Q: A proline at the start of a short helix is touched by both chains of an antibody Fv. It belongs to the target, hedgehog prolactin-induced protein, whose sequence here is: MDMEIQRELENQDEITLKGSLKTELKECMVAKVFLVSSYPMSGPFYYTYTTCLCEDSPKTFYWEFPVVRQVDIALVAKIISEENICTDAISVIPNKGNFTYIRRKLSPQ

The starting Fv is: VH: QVQLQQSGPDVVRPGVSVKISCKGSGYNFTDYSTHWVKQSHAKSLEWIGVIIPQFGEIKYNQKFKGKAAITVDKSSSTAYLELARLTSEDSAIYYCASGLGLFRPNYWGQGTSVTVSS VL: DIVLTQSPATLSVTPGDSVSLSCRASQTAYYYFHWYQQKSHESPRLLIKYIKRLVSGIPSRFSGSGSGTDFTLSINSVETEDFGMYFCQQVGSDYITFGAGTKLELK

A model of the two together, with the target as the first chain:
């Protein structure tokens, strides 16, 4: 399971974070994708995505939030055991790589 | 260039259902959220719910649970709003709207008038 | 459950007047607060985002301010093209709320 931040779109007081998640495994897995921060945020920053991740189905995630002070954030992907998310395939939990993150430091301006 | 084209007006009898379409073009439909918003004759706006087509995840305003059903057809880049068991209170203009991120509509369709007439 | 209360319901003005439209939230609203304009027979459009950020192409006579539960849209020297409805919007973690709107009309 590989995760990357493909683009951060910034203006002076706001950011659009575009994350992507893909797997090279030939199996499907249920991924929970969310943001965490070093300083309490609010609102849509805390929205959590749950999706079925398969080899040829990379996923793209968007968050839009203001940055009004310096903050450390992480984009987190966690493989979970949840039924009825992968309806057309059997989902697995890998022995390794079932939790990954990317950190970024964000500042106003 | 971004366009949200909605289906035409409907006049229907009480008790039936209506299904409104919203076709998006000029953007990546599966990546953007699609919202539905009701505008009553008093001009007020009420958020009905949102779908993100890539994930199929739907969030509803509690007021519209049991009344509204939101679906998408990704192959045609079309979102749908179905309204069940219509009453005169459902007569309104219904808008679809889309944007990046989950919850700030930037682009709006032209609206679809639904009239429930006995 | 967040309620947005807009006041006044109607503002009757003459072009050239400066006006302020109020929106009060029932709970603290953070940066996720926006204003929409809707002219007659048109769809709503985004006017101001994140309390005070003017959307590209919107005239500078429009401005937004506020914090906590009290937010204001100001129009400095109203023009005839500004008549219509104005809605505030607040965004929670997984929902949207609109105010009931303020109608700006010719006196």
């Amino acid at each position: 399971m590989d995760m990357e931040i493909q683009r951060e779109l910034e203006n002076q007081d706001e950011i659009t974070l575009k994350g992507s998640l893909k797997t090279e495994l030939k199996e499907c897995m249920v991924a929970k994708v969310f943001l965490v921060s070093s300083y309490p945020m609010s609102g849509p920053f805390y929205y959590t995505y749950t999706t079925c991740l398969c080899e040829d189905s990379p996923k793209t995630f968007y968050w839009e939030f203001p940055v009004v002070r310096q903050v450390d954030i992480a984009l987190v992907a966690k493989i979970i055991s949840e039924e009825n998310i992968c309806t057309d395939a059997i989902s697995v939990i890998p022995n390794k790589g079932n939790f990954t993150y990317i950190r970024r430091k964000l500042s106003p301006q | 260039q971004v366009q949200l084209q909605q289906s035409g007006p409907d006049v229907v009898r009480p008790g039936v259902s209506v299904k409104i379409s919203c076709k998006g073009s000029g953007y990546n439909f599966t990546d953007y959220s699609t919202h539905w918003v009701k505008q009553s004759h008093a001009k007020s706006l009420e958020w009905i719910g949102v779908i993100i087509p890539q994930f199929g995840e739907i969030k509803y305003n509690q007021k519209f649970k049991g009344k509204a059903a939101i679906t998408v057809d990704k192959s045609s880049s079309t979102a749908y709003l179905e309204l069940a068991r219509l009453t005169s209170e459902d007569s309104a203009i219904y808008y679809c709207a889309s944007g990046l991120g989950l919850f700030r509509p930037n682009y709006w369709g032209q609206g679809t008038s639904v009239t429930v007439s006995s | 459950d967040i309620v947005l209360t807009q006041s006044p319901a109607t503002l009757s003005v003459t072009p050239g007047d400066s006006v302020s439209l109020s929106c009060r939230a029932s709970q603290t609203a953070y940066y996720y607060f926006h204003w929409y304009q809707q002219k007659s027979h048109e769809s709503p459009r985004l006017l101001i985002k994140y309390i005070k950020r003017l959307v590209s192409g919107i005239p500078s006579r429009f401005s937004g301010s506020g914090s906590g539960t009290d937010f204001t849209l100001s129009i400095n020297s109203v023009e005839t093209e500004d008549f219509g409805m104005y809605f505030c919007q607040q965004v929670g973690s997984d929902y949207i709320t609109f105010g009931a709107g303020t109608k700006l009309e010719l006196k």

How does it sit?

A: The heavy chain (HC) lies along strands carrying Y49, T60 and Y62, while the light chain (LC) covers E14, P66 and that proline, P44. Both reach Y47 and E64. Binder residues are marked HC or LC and numbered sequentially along each chain; unmarked residues are the target's. All structures and outcomes are computed, with no experimental confirmation.

Q: In the first trial, would HC L100Y, LC Y32F and LC Y50Q be a gain or a loss for binding?

A: A large predicted loss. The edits remove the hydroxyls of LC Y32 and LC Y50, which hydrogen-bond to the S42 backbone and E64 respectively, and enlarge HC L100 against Y62. The variant cannot be placed reliably, so its contacts offer no explanation.

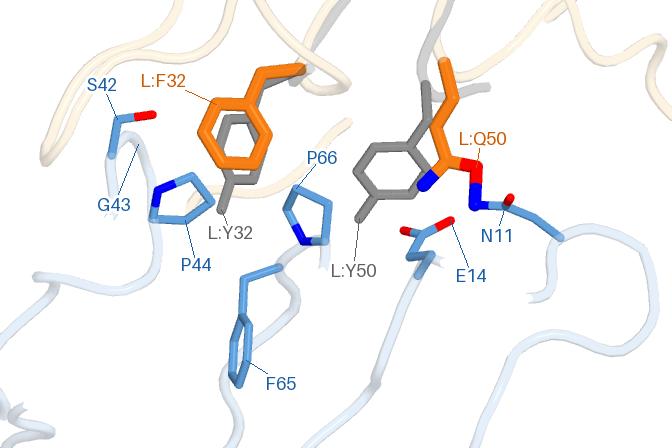
LC Y32F and LC Y50Q near E14, S42 and P44, with old side chains gray, new ones orange and target residues blue. Only one of the repeated predictions is pictured each time, with dashes for its possible hydrogen bonds; some don't hold up in repeat predictions, and the text doesn't count them.

Q: Do HC F55H and HC E57N, in CDR-H2, weaken or strengthen the grip?

A: They strengthen the predicted grip greatly. The histidine keeps the phenylalanine's packing on Y49, T51, K59 and F61, adding hydrogen bonds to T51 and the T60 backbone. The asparagine trades a bond to Y47 for one to the T50 backbone. These strands seem to suit polar partners. This becomes the current lead.

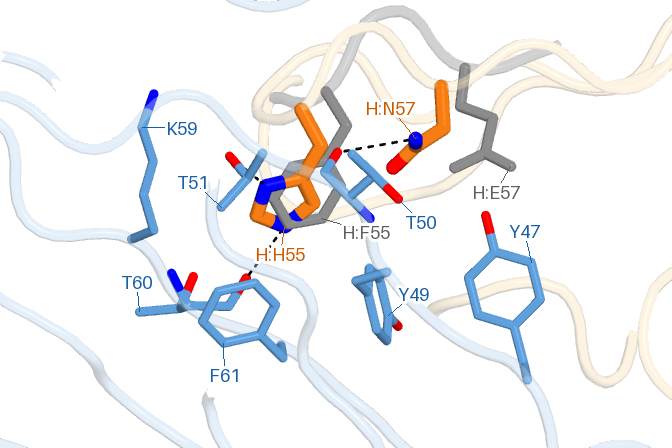
HC F55H and HC E57N beside T50, T51 and T60.

Q: Describe how the variant with HC R104I, LC Y50R and LC V91S binds compared with the current lead.

A: More weakly, in the prediction. E64 loses its salt bridge with HC R104 and its hydrogen bond with LC Y50, while serine barely reaches P44, where valine packs. The new arginine pairs with E14, but LC K49 loses that pairing.

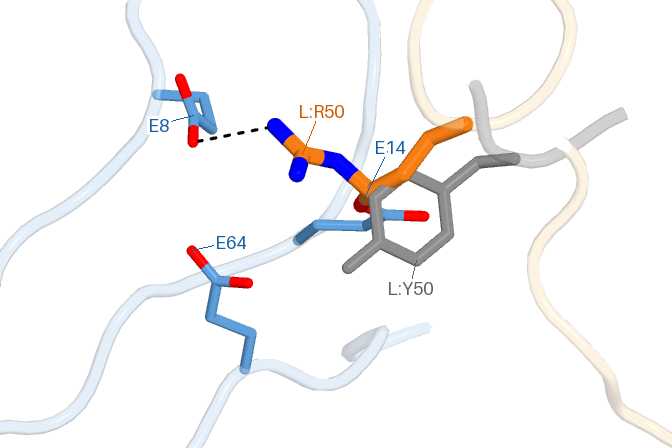
LC Y50R near E14 and E64.

Q: Do HC D31E, HC S33W and LC S93K weaken binding?

A: No, they are predicted to strengthen it. In CDR-H1, tryptophan packs on Y47 and Y49, where serine has no stable contact, and glutamate keeps aspartate's bonds to T60 and Y62. In CDR-L3, lysine gains packing on Y46. Covering these tyrosines plausibly helps. All three carry forward into the current lead.

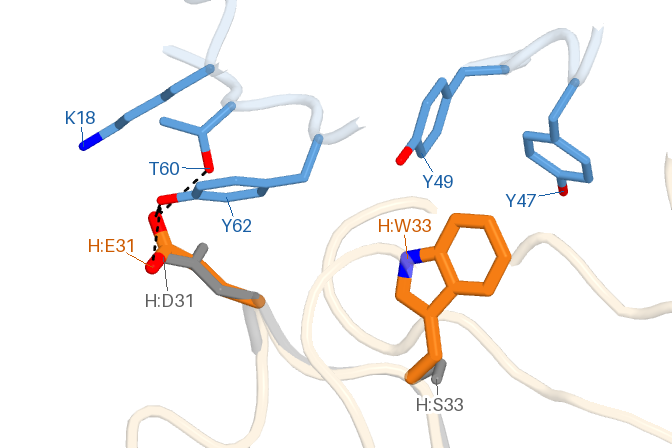
HC D31E and HC S33W beside Y47, Y49, T60 and Y62.

Q: How do HC G101F, HC F103W and LC Y32E alter recognition?

A: Predicted recognition worsens sharply. LC Y32, in CDR-L1, lies across S42, G43, P44, F65 and P66; glutamate keeps only P44 and loses the backbone bond. In CDR-H3, the new phenylalanine packs on T16 and E64 and tryptophan retains Y47, apparently without compensating.

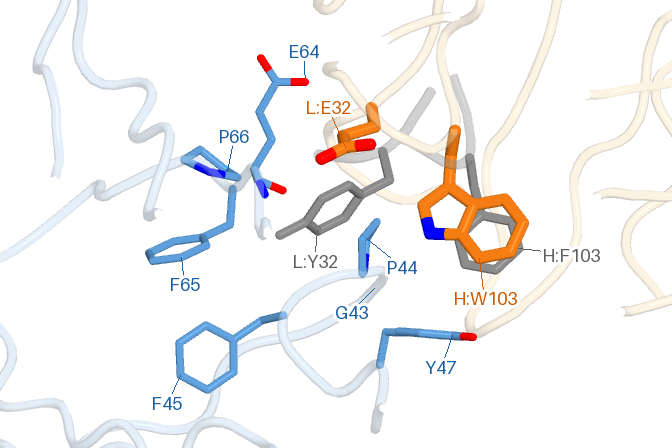
LC Y32E and HC F103W around P44, Y47 and P66.

Q: So if I introduce HC F103I, LC G92Y and LC D94T, does binding go down?

A: Yes, predicted binding drops. Isoleucine packs on P44 and E64 instead of Y47, threonine largely gives up aspartate's contact with Y47, and the new tyrosine finds no lasting partner. Uncovering Y47 may be the cost.

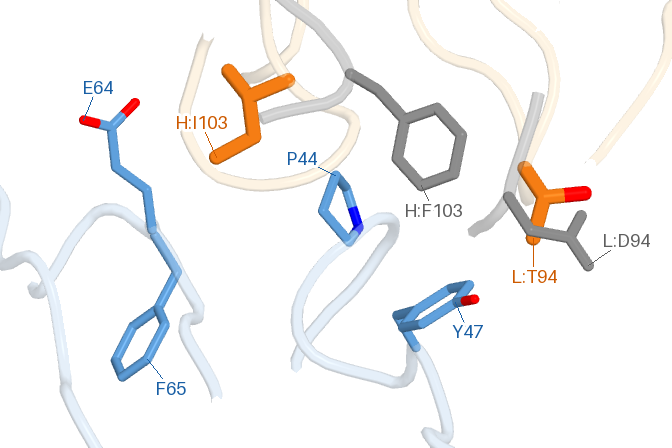
HC F103I and LC D94T near P44 and Y47.

Q: Would HC N28T, HC Q54E and HC L102G be a gain or a loss?

A: Neither, by prediction. HC position 28 stays clear of the target. Glutamate keeps glutamine's packing on K59 and bond to the T60 backbone, while glycine gives up leucine's packing on E64 at no evident net cost. The current lead stands.

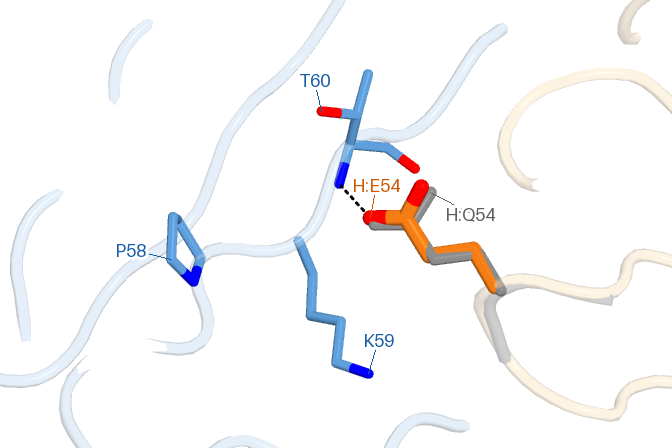
HC Q54E beside K59 and T60.

Q: Do LC Y31D, LC Y32N and LC K93T weaken or strengthen the grip?

A: They weaken the modelled grip greatly. Aspartate and threonine add hydrogen bonds to S42 and the G43 backbone, but LC Y31's packing on P66 and V68 disappears, and asparagine keeps only P44. Small polar groups seem poor substitutes for rings over this largely nonpolar patch.

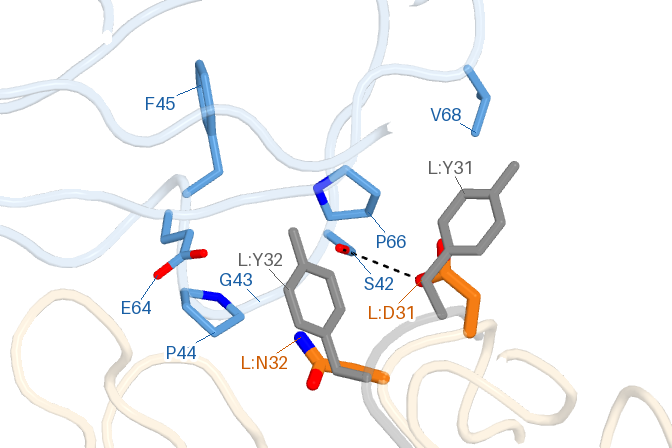
LC Y31D and LC Y32N near S42, P44 and P66.

Q: Describe how the variant with HC H55N, HC L100W and LC Y50N binds.

A: Far more weakly than the current lead, as modelled. The HC asparagine loses histidine's two hydrogen bonds and nearly all its packing, perhaps for lack of reach. The LC asparagine bonds to E14 but leaves E64 and P66. Tryptophan, like leucine, packs on Y62.

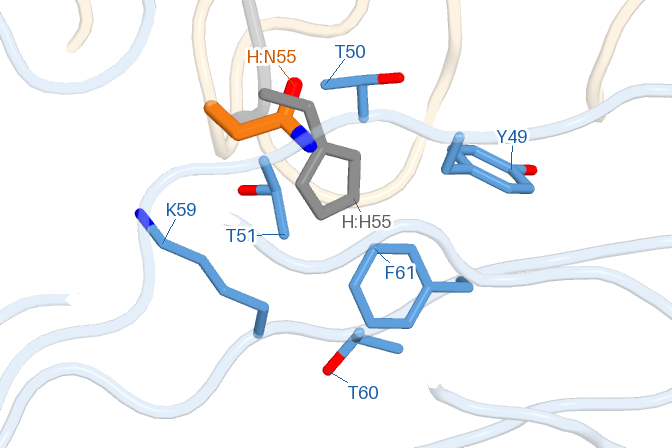
HC H55N beside T51, K59 and F61.

Q: Do LC Y32R and LC D94S weaken binding?

A: Yes, the predicted loss is large. Arginine retains only P44 from the tyrosine's broad footprint, and serine loses aspartate's hold on Y47. A flexible, charged chain probably cannot cover the prolines as a flat ring does.

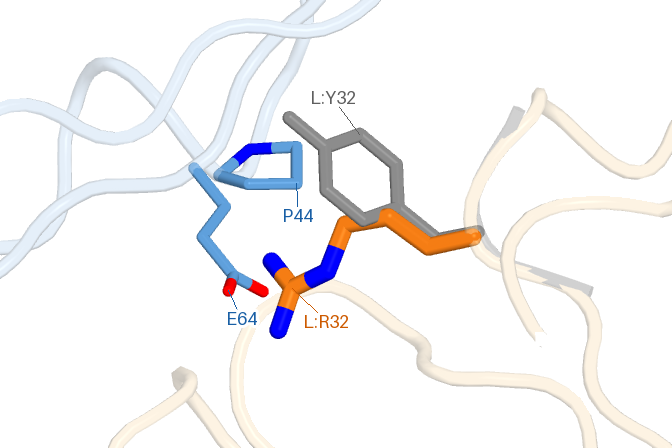
LC Y32R near P44 and E64, with the old binder laid onto the new pose.

Q: How do HC F103T, LC Y31H and LC R53H alter recognition?

A: Predicted recognition is essentially unchanged. Threonine exchanges packing on Y47 for a bond to E64. Histidine at LC 31 preserves the packing on P66 and V68, while at LC 53 it swaps a salt bridge with E14 for a bond to N11. These exchanges may balance; none carries forward.

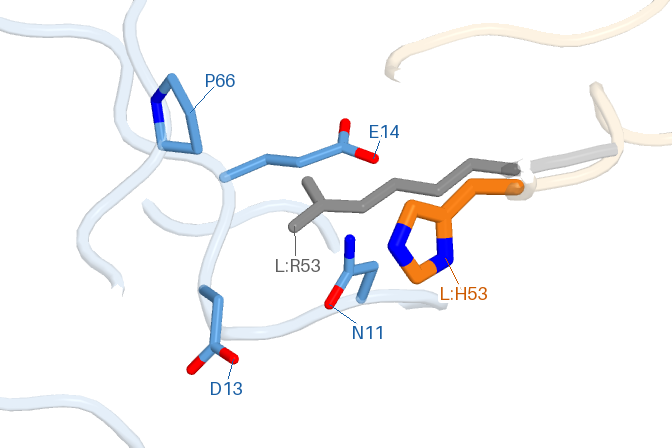
LC R53H near N11, D13 and E14.

Q: So if I introduce HC Q54S and LC Y32L, does binding go down?

A: Yes, predicted binding falls steeply. Serine loses both of glutamine's bonds to T60, though its backbone bonds to K59. Leucine keeps only P44 and cannot bond to S42, suggesting that hydrophobicity alone is insufficient there.

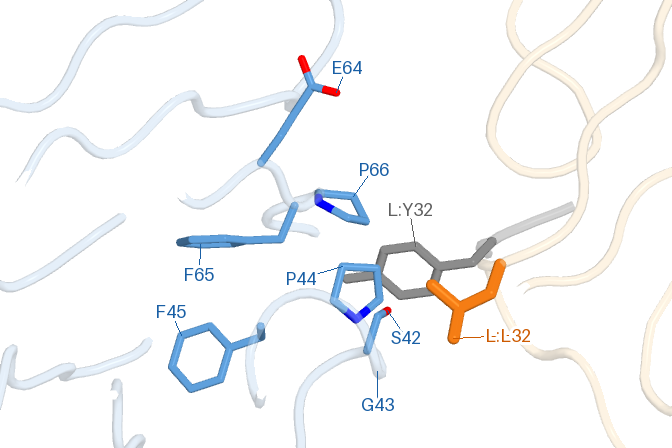
LC Y32L near S42, P44 and P66.

Q: Would LC Y30M and LC Y31L be a gain or a loss?

A: Neither is predicted. Methionine packs on S42, which the tyrosine only grazes, and leucine keeps P66 while losing V68. These CDR-L1 positions apparently do not need rings. The current lead stays.

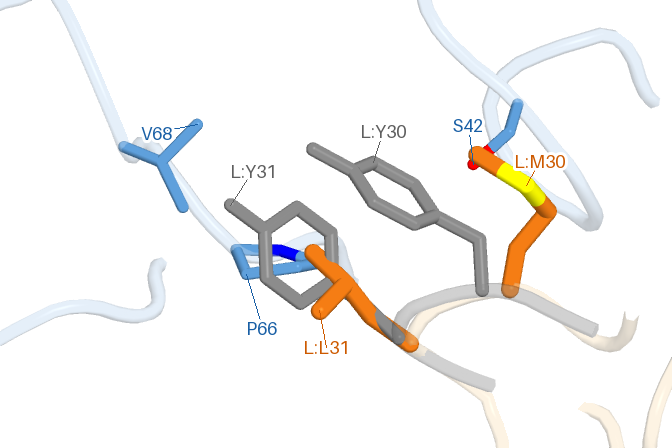
LC Y30M and LC Y31L beside S42, P66 and V68.

Q: Do HC Q54D, HC H55Q and LC Y50M weaken or strengthen the grip?

A: They weaken the computed grip greatly. Glutamine preserves histidine's hydrogen bonds but packs less widely. The shorter aspartate loses the bonds to T60, and methionine gives up tyrosine's bond to E64 and scarcely meets E14 or P66. Any of these could contribute.

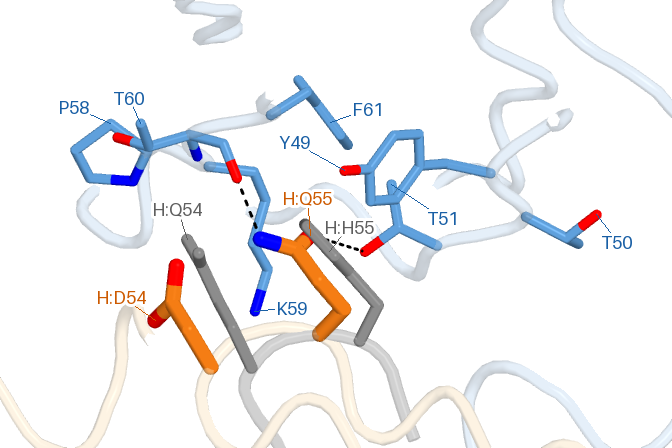
HC Q54D and HC H55Q near T51, K59 and T60.

Q: Describe how the variant with HC I52V, HC L102S and HC R104K binds.

A: More tightly than the current lead, in the prediction. Serine hydrogen-bonds to E64, where leucine only packs, and lysine forms salt bridges with both E14 and E64, where arginine reaches only E64. Valine loses most of isoleucine's contact with Y47 and Y49. Better pairing of the glutamates may outweigh that, and all three edits are kept.

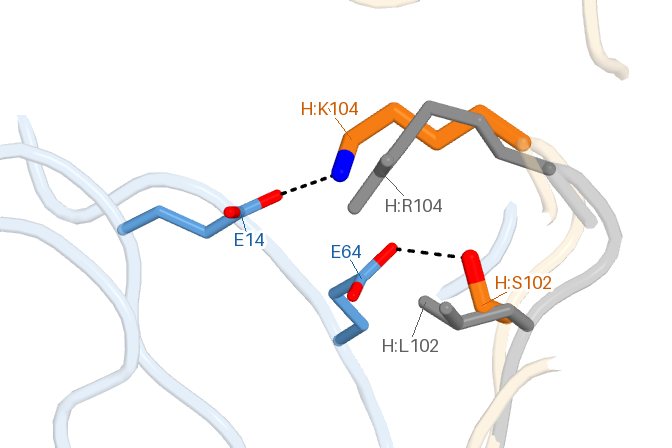
HC L102S and HC R104K beside E14 and E64.

Q: Which design is best overall?

A: That one, predicted to bind far better than the start, with a confidently modelled interface. It carries HC D31E, S33W, I52V, F55H, E57N, L102S and R104K, plus LC S93K: VH: QVQLQQSGPDVVRPGVSVKISCKGSGYNFTEYWTHWVKQSHAKSLEWIGVIVPQHGNIKYNQKFKGKAAITVDKSSSTAYLELARLTSEDSAIYYCASGLGSFKPNYWGQGTSVTVSS VL: DIVLTQSPATLSVTPGDSVSLSCRASQTAYYYFHWYQQKSHESPRLLIKYIKRLVSGIPSRFSGSGSGTDFTLSINSVETEDFGMYFCQQVGKDYITFGAGTKLELK

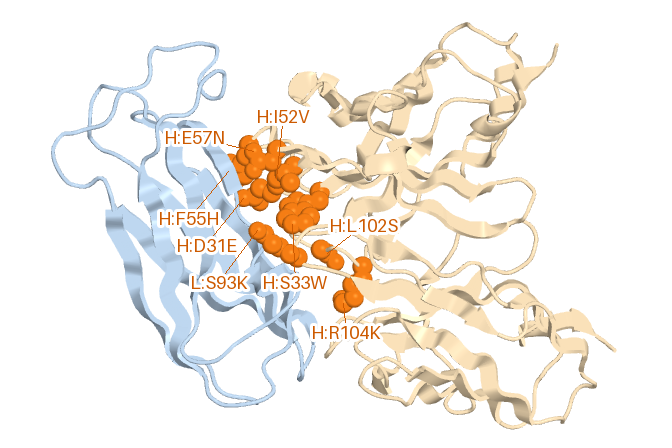
The final complex, with the target pale blue, the binder pale orange and changed side chains as orange spheres.

Q: What does this target want from a binder?

A: The predictions favor tyrosine at LC 32, covering P44 and P66 and bonding to the S42 backbone, and tyrosine at LC 50 beside E14. Along the strands, they favor histidine at HC 55, asparagine at HC 57, and a polar side chain at HC 54 long enough to reach T60. The target's tyrosines suit broad packing, as from HC W33 and LC K93. E14 and E64 suit positive charges and hydrogen-bond donors, such as HC K104 and HC S102. LC 30 and LC 31 look more forgiving.

The predictions argue against replacing LC Y32 or LC Y50, shortening HC Q54, or stripping E64 of partners. Since every trial combines edits, each single-position preference remains an inference.